Side-chain edits to an antibody Fv modelled against a Bdellovibrio HTH cro/C1-type domain-containing protein

The starting design was an antibody Fv that sat across helices and adjoining loops of its target, an HTH cro/C1-type domain-containing protein from Bdellovibrio. All structures and outcomes described here were computed, and none was tested experimentally. Residues are numbered sequentially along each chain, not by an antibody numbering scheme.

Target sequence: MRITGASQLAEEVRKIRKEQGITSEKLGQYADLSRYAVLNFENQKSDIKLSTLLKILKLCNIEIYIKVKSK

Starting design: VH: QVQLVESGPEMRKPGESLKISCKTSGYSFTDYAIAWVRQLPGKGLQWMGIIDPELNLKRYHPSVQGHVTMSTDSSLTTAYLQWSSLKASDTGIYYCARNLGPGSLFSSFESWGQGTLVTVSS VL: DIQLTQSPDSLAVSLGERATINCKSSQSVLNKYNKKNYLAWYQHKSGQPPKLLFFWASTRASGVSDRFSGSGSGTDFTLTIDNLQAEDVALYYCQHYFVLEINFGQGTKLEIK

Co-folded model of the target and the binder:
């Protein structure tokens, strides 16, 4: 999937987390975040560190790829 | 071939420190999480925790949280389990195990170490 | 947390017969989106590490005899061993890995009658 912005990425992460049956509380527990910090990220109400984002992606079994635009 | 080779048997007294190791080979160390699973005398298998070497993500079972420390050294392709102060109730067999598939933290365990016998008595 | 309860705690079965071991979870371990049950089975023989038998409830691990089968869904799971052999004497454990959690069942001891 091509990501065009932070809000879209956060929404896709939320969707994938829910699809796997992972609660925001459980995800927060392992990422050292409150459940409210998880929800605030998913709704793009706050920034998070890149290291925290990578932990969230790993816990949700999400891989990301980068591609240099050709156009 | 995937191999997990644990350090040898240990005998200690209560209050002593101990660090046991799980040397891995035959795969990309940072691609798979390592779990520690113990069997205390007369008990079944108990999951102690899991560590992801890539991001250093850790999860401990509540019964051992604060009592043990898991760590890894990717240059040595080795996982460690460590106590700062052993108890007699820590006597048992300690297994390391590798996750079934890459990229997952919570999984079933395909490859296992041979087990490390830890005996803690006065 | 999701607890796993095995039944029976021990059983004795005659050579050549069928052994049946049940595992019940306190909550469903079925992911409704990918339709996979996040449950595994292990054989643990004295003096050896545990051996993975099944994952996703019914997917056979490498090197596991076709006399073994795993079945069930949601909260109720079964390990079946047909044509029981002496080498099958062991402890058997179920394990779940659902919703960022890992627990083992208490184990079932299988003996020859």
């Amino acid at each position: 999937m091509r990501i065009t912005g932070a809000s879209q990425l956060a929404e896709e992460v939320r969707k994938i987390r829910k699809e796997q049956g992972i609660t925001s509380e459980k995800l927060g527990q392992y990422a050292d975040l409150s459940r409210y910090a998880v929800l605030n990220f998913e709704n793009q109400k706050s920034d998070i560190k890149l290291s925290t984002l990578l932990k969230i992606l790993k816990l949700c079994n999400i891989e990301i790829y980068i591609k240099v635009k050709s156009k | 071939q995937v191999q997990l080779v644990e350090s040898g048997p240990e005998m200690r007294k209560p209050g002593e420190s101990l660090k046991i190791s799980c040397k891995t080979s035959g795969y990309s160390f940072t691609d798979y999480a390592i779990a520690w699973v113990r069997q205390l005398p007369g008990k079944g298998l108990q999951w102690m925790g899991i560590i992801d070497p890539e991001l250093n993500l850790k999860r401990y079972h509540p019964s051992v949280q604060g009592h043990v420390t898991m760590s890894t050294d990717s240059s040595l392709t080795t996982a460690y389990l460590q106590w700062s102060s052993l108890k007699a109730s820590d006597t048992g067999i300690y297994y390391c195990a590798r996750n079934l598939g890459p990229g997952s933290l919570f999984s079933s365990f395909e490859s296992w170490g041979q087990g490390t016998l830890v005996t803690v008595s006065s | 947390d999701i607890q796993l309860t095995q039944s029976p705690d021990s059983l004795a079965v005659s050579l050549g017969e069928r052994a049946t071991i049940n595992c019940k979870s306190s909550q469903s371990v079925l992911n409704k989106y990918n339709k996979k049950n996040y449950l595994a089975w292990y054989q643990h023989k004295s003096g050896q590490p545990p051996k993975l038998l099944f994952f996703w409830a019914s997917t056979r691990a490498s090197g596991v005899s076709d006399r073994f089968s795993g079945s069930g869904s949601g909260t109720d799971f079964t390990l079946t061993i047909d044509n029981l052999q002496a080498e099958d004497v062991a402890l058997y454990y179920c394990q779940h890995y659902f919703v960022l959690e890992i627990n083992f069942g208490q184990g079932t001891k299988l003996e020859i009658k």

In CDR-H2, heavy-chain Asp52 and Glu54 formed salt bridges with target Lys58, while Leu55 and Leu57 lay along the target helix bearing Leu54, Lys55, Lys58 and Leu59. Heavy-chain Arg59 and Phe106 met target Tyr30. In CDR-L3, light-chain Val99 rested on target Gly21, Leu100 lay against Ile22, Lys26 and Tyr30, and Glu101 paired with Lys26. Light-chain Tyr33, in CDR-L1, touched target Glu19. Each variant was built on the best design up to that point, called the current lead, and compared with it.

The first variant combined light-chain Val99→Gln and Leu100→Asp, and the prediction was a loss in affinity. It could not be placed on the target with confidence, so its contacts are unknown. Both edits replaced hydrocarbon with polar groups, and a carboxylate would plausibly be costly to bury beside target Ile22 and Tyr30. The starting design remained the current lead.

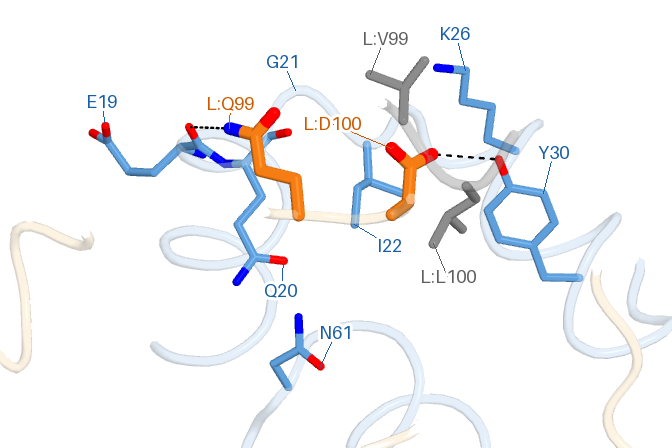
Light-chain Leu100→Asp and Val99→Gln near target Gly21, Ile22, Lys26 and Tyr30, with old side chains gray, new ones orange and target residues blue. Only one of the repeated predictions is pictured each time, with dashes for its possible hydrogen bonds; only those that persist from model to model count as bonds in the text.

When heavy-chain Leu57→Ile and light-chain Asn34→Tyr were introduced, the complex was predicted to be much tighter. Ile57, which branches closer to the backbone than leucine, kept target Lys55 and Leu59 but exchanged Lys58 for Tyr30. Asn34 had made no persistent contact, whereas the longer Tyr34 hydrogen-bonded to the backbone of target Asn61. Light-chain Tyr33 also gained contact with target Gln20. Either edit could have been responsible, and both were carried forward.

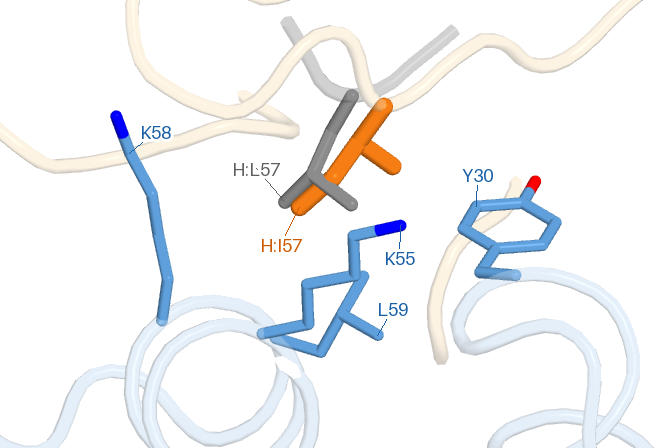
Heavy-chain Leu57→Ile with target Tyr30, Lys55, Lys58 and Leu59.

Engineered into the current lead, heavy-chain Ser104→Glu and light-chain Val99→Lys loosened predicted binding. Ser104, in CDR-H3, had grazed target Asn61, and Glu104 only grazed Lys58. Lys99 retained valine's contact with target Gly21 and its backbone hydrogen bond to Lys26. Heavy-chain Leu105 and light-chain Phe98 even gained packing, so the contacts did not explain the result. Two new charges without salt-bridge partners may have been unfavorable, and neither edit was kept.

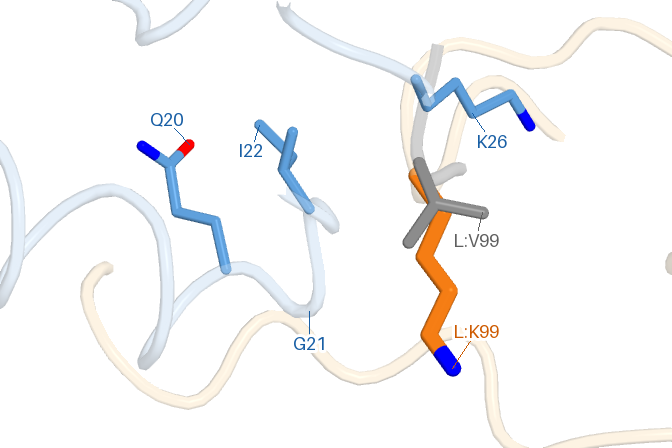
Light-chain Val99→Lys with target Gln20, Gly21, Ile22 and Lys26.

Heavy-chain Asp52→Met appeared, in the model, to be neutral for binding. Methionine still lay against target Lys58 but could not form a salt bridge, and the bridge from heavy-chain Glu54 also disappeared. Meanwhile, heavy-chain Ile57 reached Lys58, and the backbones of Pro102 and Ser104 hydrogen-bonded to target Lys58 and Asn61, respectively. These contacts may have compensated, suggesting that charge pairing at Lys58 was replaceable. The current lead was unchanged.

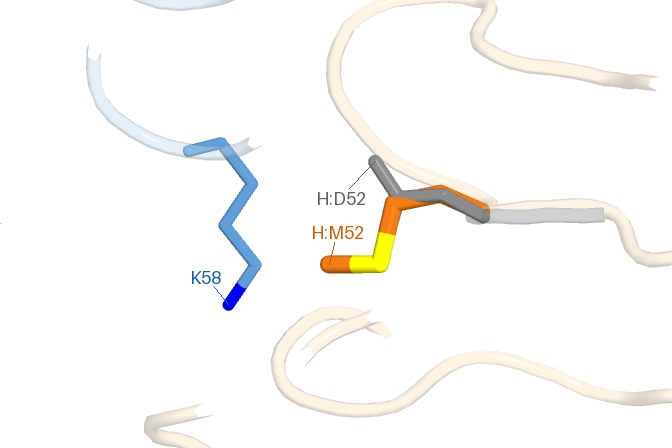
Heavy-chain Asp52→Met with target Lys58.

For heavy-chain Arg59→Asn with light-chain Phe98→Val, the computed result was lower affinity. Arg59 had both packed against and hydrogen-bonded to target Tyr30, and the shorter asparagine kept only the packing. Val98 lost the marginal contact that phenylalanine had made with target Gln20. Reduced reach at either position could account for the outcome, and the pair was dropped.

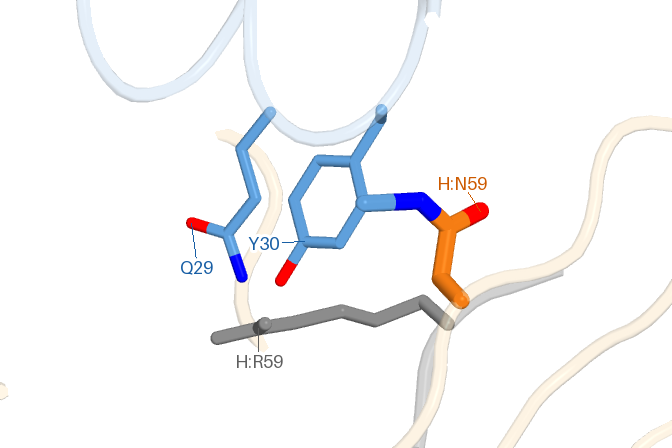
Heavy-chain Arg59→Asn with target Gln29 and Tyr30.

With light-chain Tyr33→Leu in place, the modelled complex was tighter. Tyrosine had by then lain against target Ile16, Glu19 and Gln20, while leucine touched only the latter two. The benefit therefore did not come from additional contacts; a compact aliphatic side chain may simply have fitted this helix end better than the ring. This variant became the current lead.

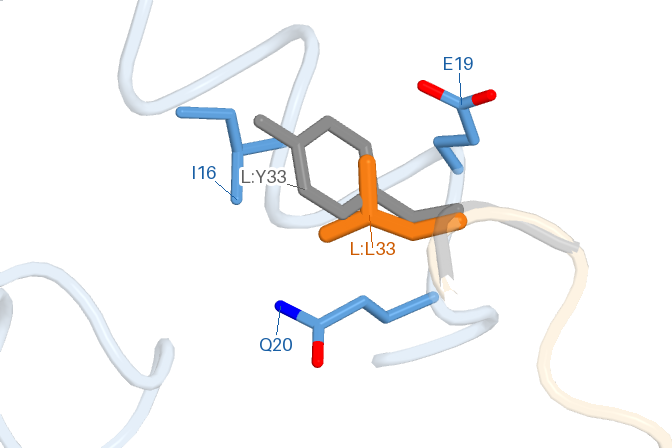
Light-chain Tyr33→Leu with target Ile16, Glu19 and Gln20.

Built into that design, heavy-chain Ile57→Leu and light-chain Leu100→Ile weakened predicted binding. The restored Leu57 kept target Lys55 and Leu59 but lost Tyr30. Ile100 kept target Ile22, Lys26 and Tyr30 but no longer reached Leu59, as Leu100 had done in the current lead. Since both swaps preserved size and hydrophobicity, branching geometry probably mattered at one or both positions. Neither was retained.

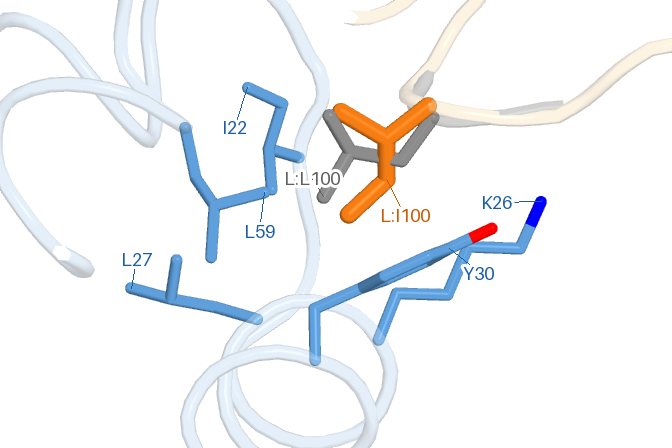
Light-chain Leu100→Ile with target Ile22, Lys26, Leu27, Tyr30 and Leu59.

The combination of heavy-chain Asp52→Gly and Ile57→Val with light-chain Asn31→Ala and Glu101→Ala was judged a large loss for predicted binding. No reliable binding arrangement emerged. The original side chains had supplied salt bridges to target Lys58 and Lys26, a hydrogen bond to Gln20 from Asn31, and packing on Tyr30, Lys55 and Leu59 from Ile57. Trimming all four presumably removed too much at once, and the variant was discarded.

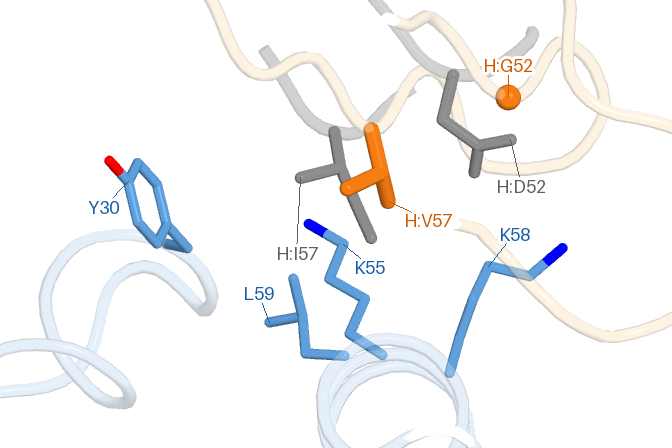
Heavy-chain Ile57→Val and Asp52→Gly with target Tyr30, Lys55, Lys58 and Leu59.

Light-chain Asn31→Val alone gave a large predicted drop in affinity. Asparagine had both touched and hydrogen-bonded to target Gln20. Valine, similar in size but nonpolar, preserved only the touch. The glutamine amide may have been left without a polar partner, or the branched side chain may have disturbed CDR-L1. Asn31 was retained.

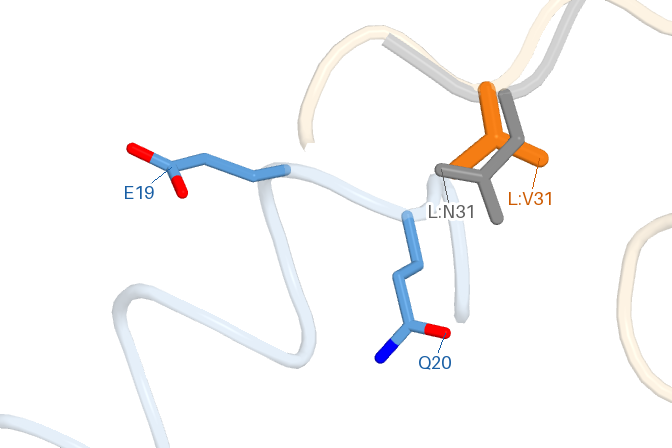
Light-chain Asn31→Val with target Glu19 and Gln20.

When heavy-chain Leu55→Phe and Gly103→Leu were introduced with light-chain Tyr34→Leu and Tyr38→Met, the computed complex was weaker. Phe55 covered the same target residues as leucine, namely Leu54, Lys55 and Lys58. Position 103 traded a slight contact with target Lys58 for packing on Glu63, an unpromising partner for leucine. Leu34 still brushed target Gln20 but lost tyrosine's faint contact with Asn61, and position 38 made no lasting contact in either form. No single cause stood out, and the current lead was kept.

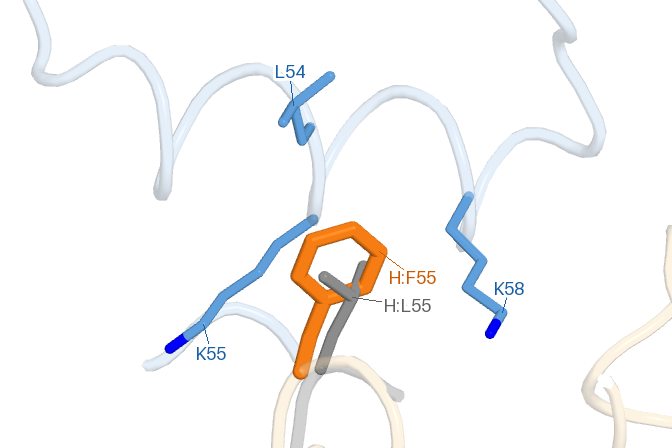
Heavy-chain Leu55→Phe with target Leu54, Lys55 and Lys58.

Added together, heavy-chain Ser28→Thr, Asp52→Glu and Asn56→Asp and light-chain Leu30→Phe tightened predicted binding. Glu52 only skimmed target Lys58, giving up the aspartate's salt bridge, and the other three positions made no steady contact before or after. Heavy-chain Ile57 gained Lys58, and Ser104 hydrogen-bonded to the Lys58 backbone and packed on target Leu59. At target Tyr30, hydrogen bonds from heavy-chain Arg59 and the light-chain Leu100 backbone were lost, as was packing from heavy-chain Phe106. The effect seemed indirect, perhaps a shift toward the lysine-rich helix, which the added negative charge could also favor. All four edits were carried forward.

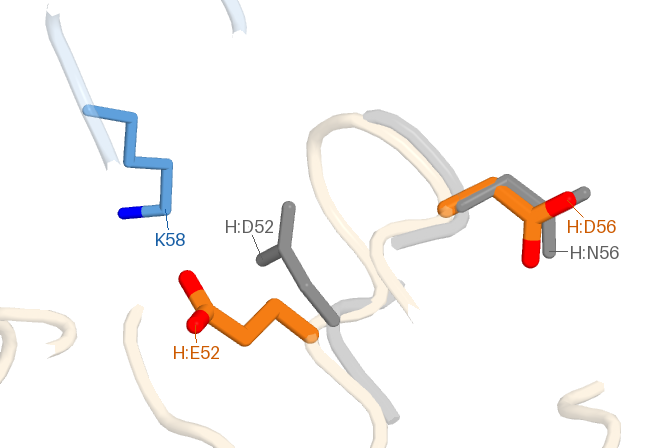
Heavy-chain Asp52→Glu and Asn56→Asp with target Lys58.

Light-chain Leu33→Arg with Tyr34→Asn amounted to a large loss for modelled binding. Arg33 formed a salt bridge with target Glu19 in place of leucine's packing on Glu19 and Gln20, and Asn34 lost tyrosine's light contacts with Gln20 and Asn61. Some contacts with target Tyr30 returned, but heavy-chain Glu54, Ile57 and Ser104 each lost an interaction with Lys58. The new charge pair apparently did not compensate, and both edits were dropped.

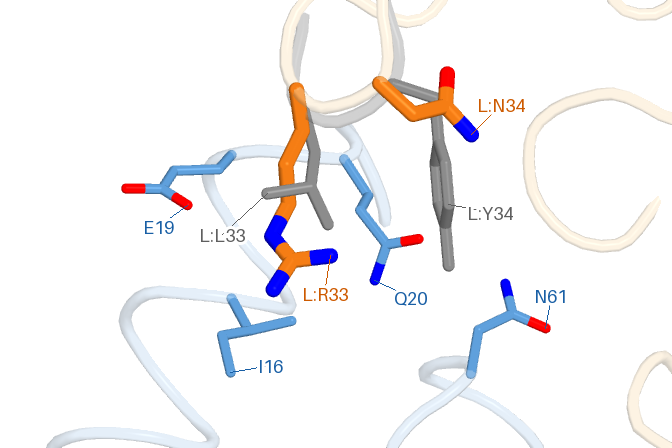
Light-chain Leu33→Arg and Tyr34→Asn with target Ile16, Glu19, Gln20 and Asn61.

For heavy-chain Glu52→Asp, Leu55→Trp and Pro102→Tyr with light-chain Leu33→Thr, the expectation was much lower affinity. Asp52 restored the salt bridge to target Lys58, but the bulky Trp55 exchanged Lys58 for Ser51, and Tyr102 lost proline's slight contact with Lys58. Thr33 hydrogen-bonded to target Glu19 instead of packing on it, while still touching Gln20. Again the binder gained contact with target Tyr30 while heavy-chain Ser104 released Lys58 and Leu59, which may have been an unfavorable trade. The current lead stood.

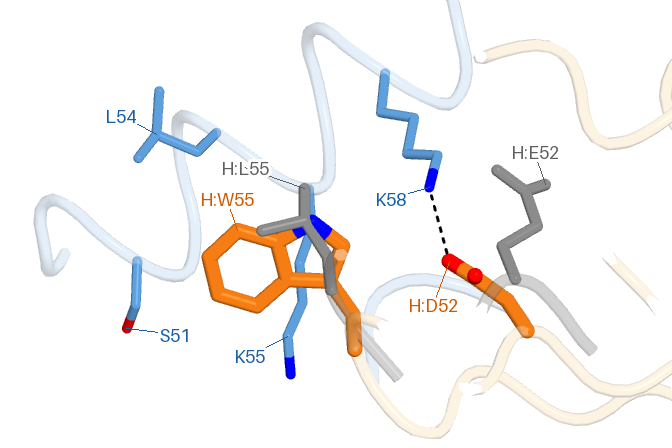
Heavy-chain Leu55→Trp and Glu52→Asp with target Ser51, Leu54, Lys55 and Lys58.

Once light-chain Leu33→Ser and Leu100→Trp were introduced, the predicted complex was far weaker. The small Ser33 lost target Gln20 and scarcely reached Glu19. Trp100 kept leucine's partners, added target Leu27 and Cys60, and hydrogen-bonded to Gln20. However, heavy-chain Ser104 lost its hold on target Lys58, Leu59 and Asn61. The indole may have displaced CDR-H3, although the serine could equally have been responsible. Neither edit was kept.

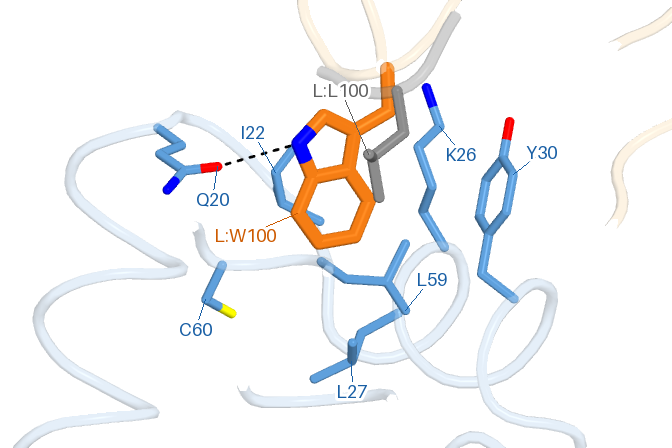
Light-chain Leu100→Trp with target Gln20, Ile22, Lys26, Leu27, Tyr30, Leu59 and Cys60.

Engineered into the current lead, heavy-chain Leu105→Pro preserved predicted binding. Leucine had packed against target Ile22, Cys60 and Asn61 and made a backbone hydrogen bond to Asn61; proline kept only the Asn61 packing. Heavy-chain Ser104 also lost target Lys58 and Leu59, and light-chain Asn31 lost its hydrogen bond to Gln20. The contacts did not explain this tolerance, which cautions against attributing earlier losses to those interactions alone. Leu105 was retained.

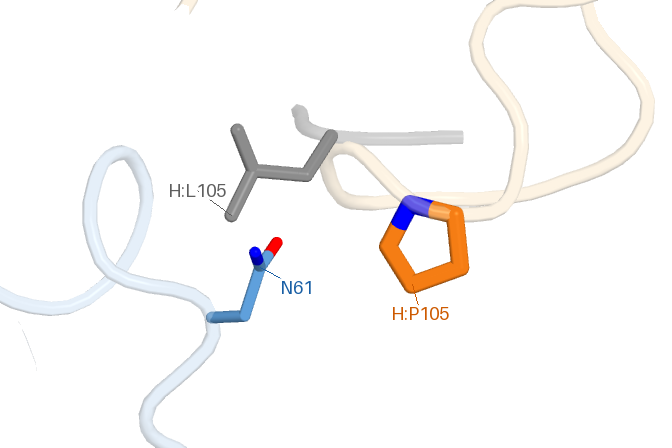
Heavy-chain Leu105→Pro with target Asn61, the old binder being overlaid on the new pose.

The best design overall therefore carried heavy-chain Ser28→Thr, Asp52→Glu, Asn56→Asp and Leu57→Ile, and light-chain Leu30→Phe, Tyr33→Leu and Asn34→Tyr. It was predicted to bind far better than the starting design, with a confidently modelled interface.

Final design: VH: QVQLVESGPEMRKPGESLKISCKTSGYTFTDYAIAWVRQLPGKGLQWMGIIEPELDIKRYHPSVQGHVTMSTDSSLTTAYLQWSSLKASDTGIYYCARNLGPGSLFSSFESWGQGTLVTVSS VL: DIQLTQSPDSLAVSLGERATINCKSSQSVFNKLYKKNYLAWYQHKSGQPPKLLFFWASTRASGVSDRFSGSGSGTDFTLTIDNLQAEDVALYYCQHYFVLEINFGQGTKLEIK

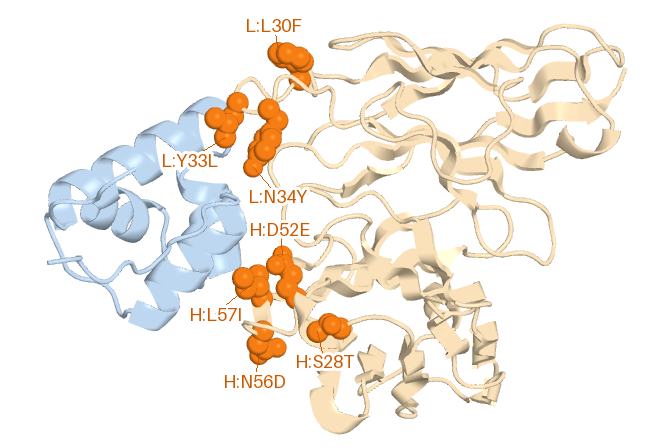
The final complex, with the target pale blue, the binder pale orange and side chains differing from the start as orange spheres.

The predictions favored medium-sized aliphatic side chains on the target's hydrophobic surfaces: heavy-chain Leu55 and Ile57 along target Leu54, Lys55, Lys58 and Leu59, and light-chain Val99 and Leu100 over target Gly21, Ile22, Lys26, Tyr30 and Leu59. The clearest preferences, from single edits, lay at target Glu19 and Gln20, where light-chain position 33 favored leucine over tyrosine and position 31 favored the polar asparagine over valine. The best design also placed heavy-chain Ser104 against target Lys58, Leu59 and Asn61, Arg59 against Tyr30 and Glu54 beside Lys58, while light-chain Asp1 and Glu101 paired with target Lys26. Heavy-chain positions 52 and 105 tolerated substitution.

The predictions argued against aromatic bulk at heavy-chain 55 or light-chain 100, polar or charged replacements at light-chain 33, 99 or 100, and trimming several contacting side chains together, although all were tested only in combinations. They favored a close fit in shape, and an extra salt bridge or broader contact did not by itself improve modelled binding.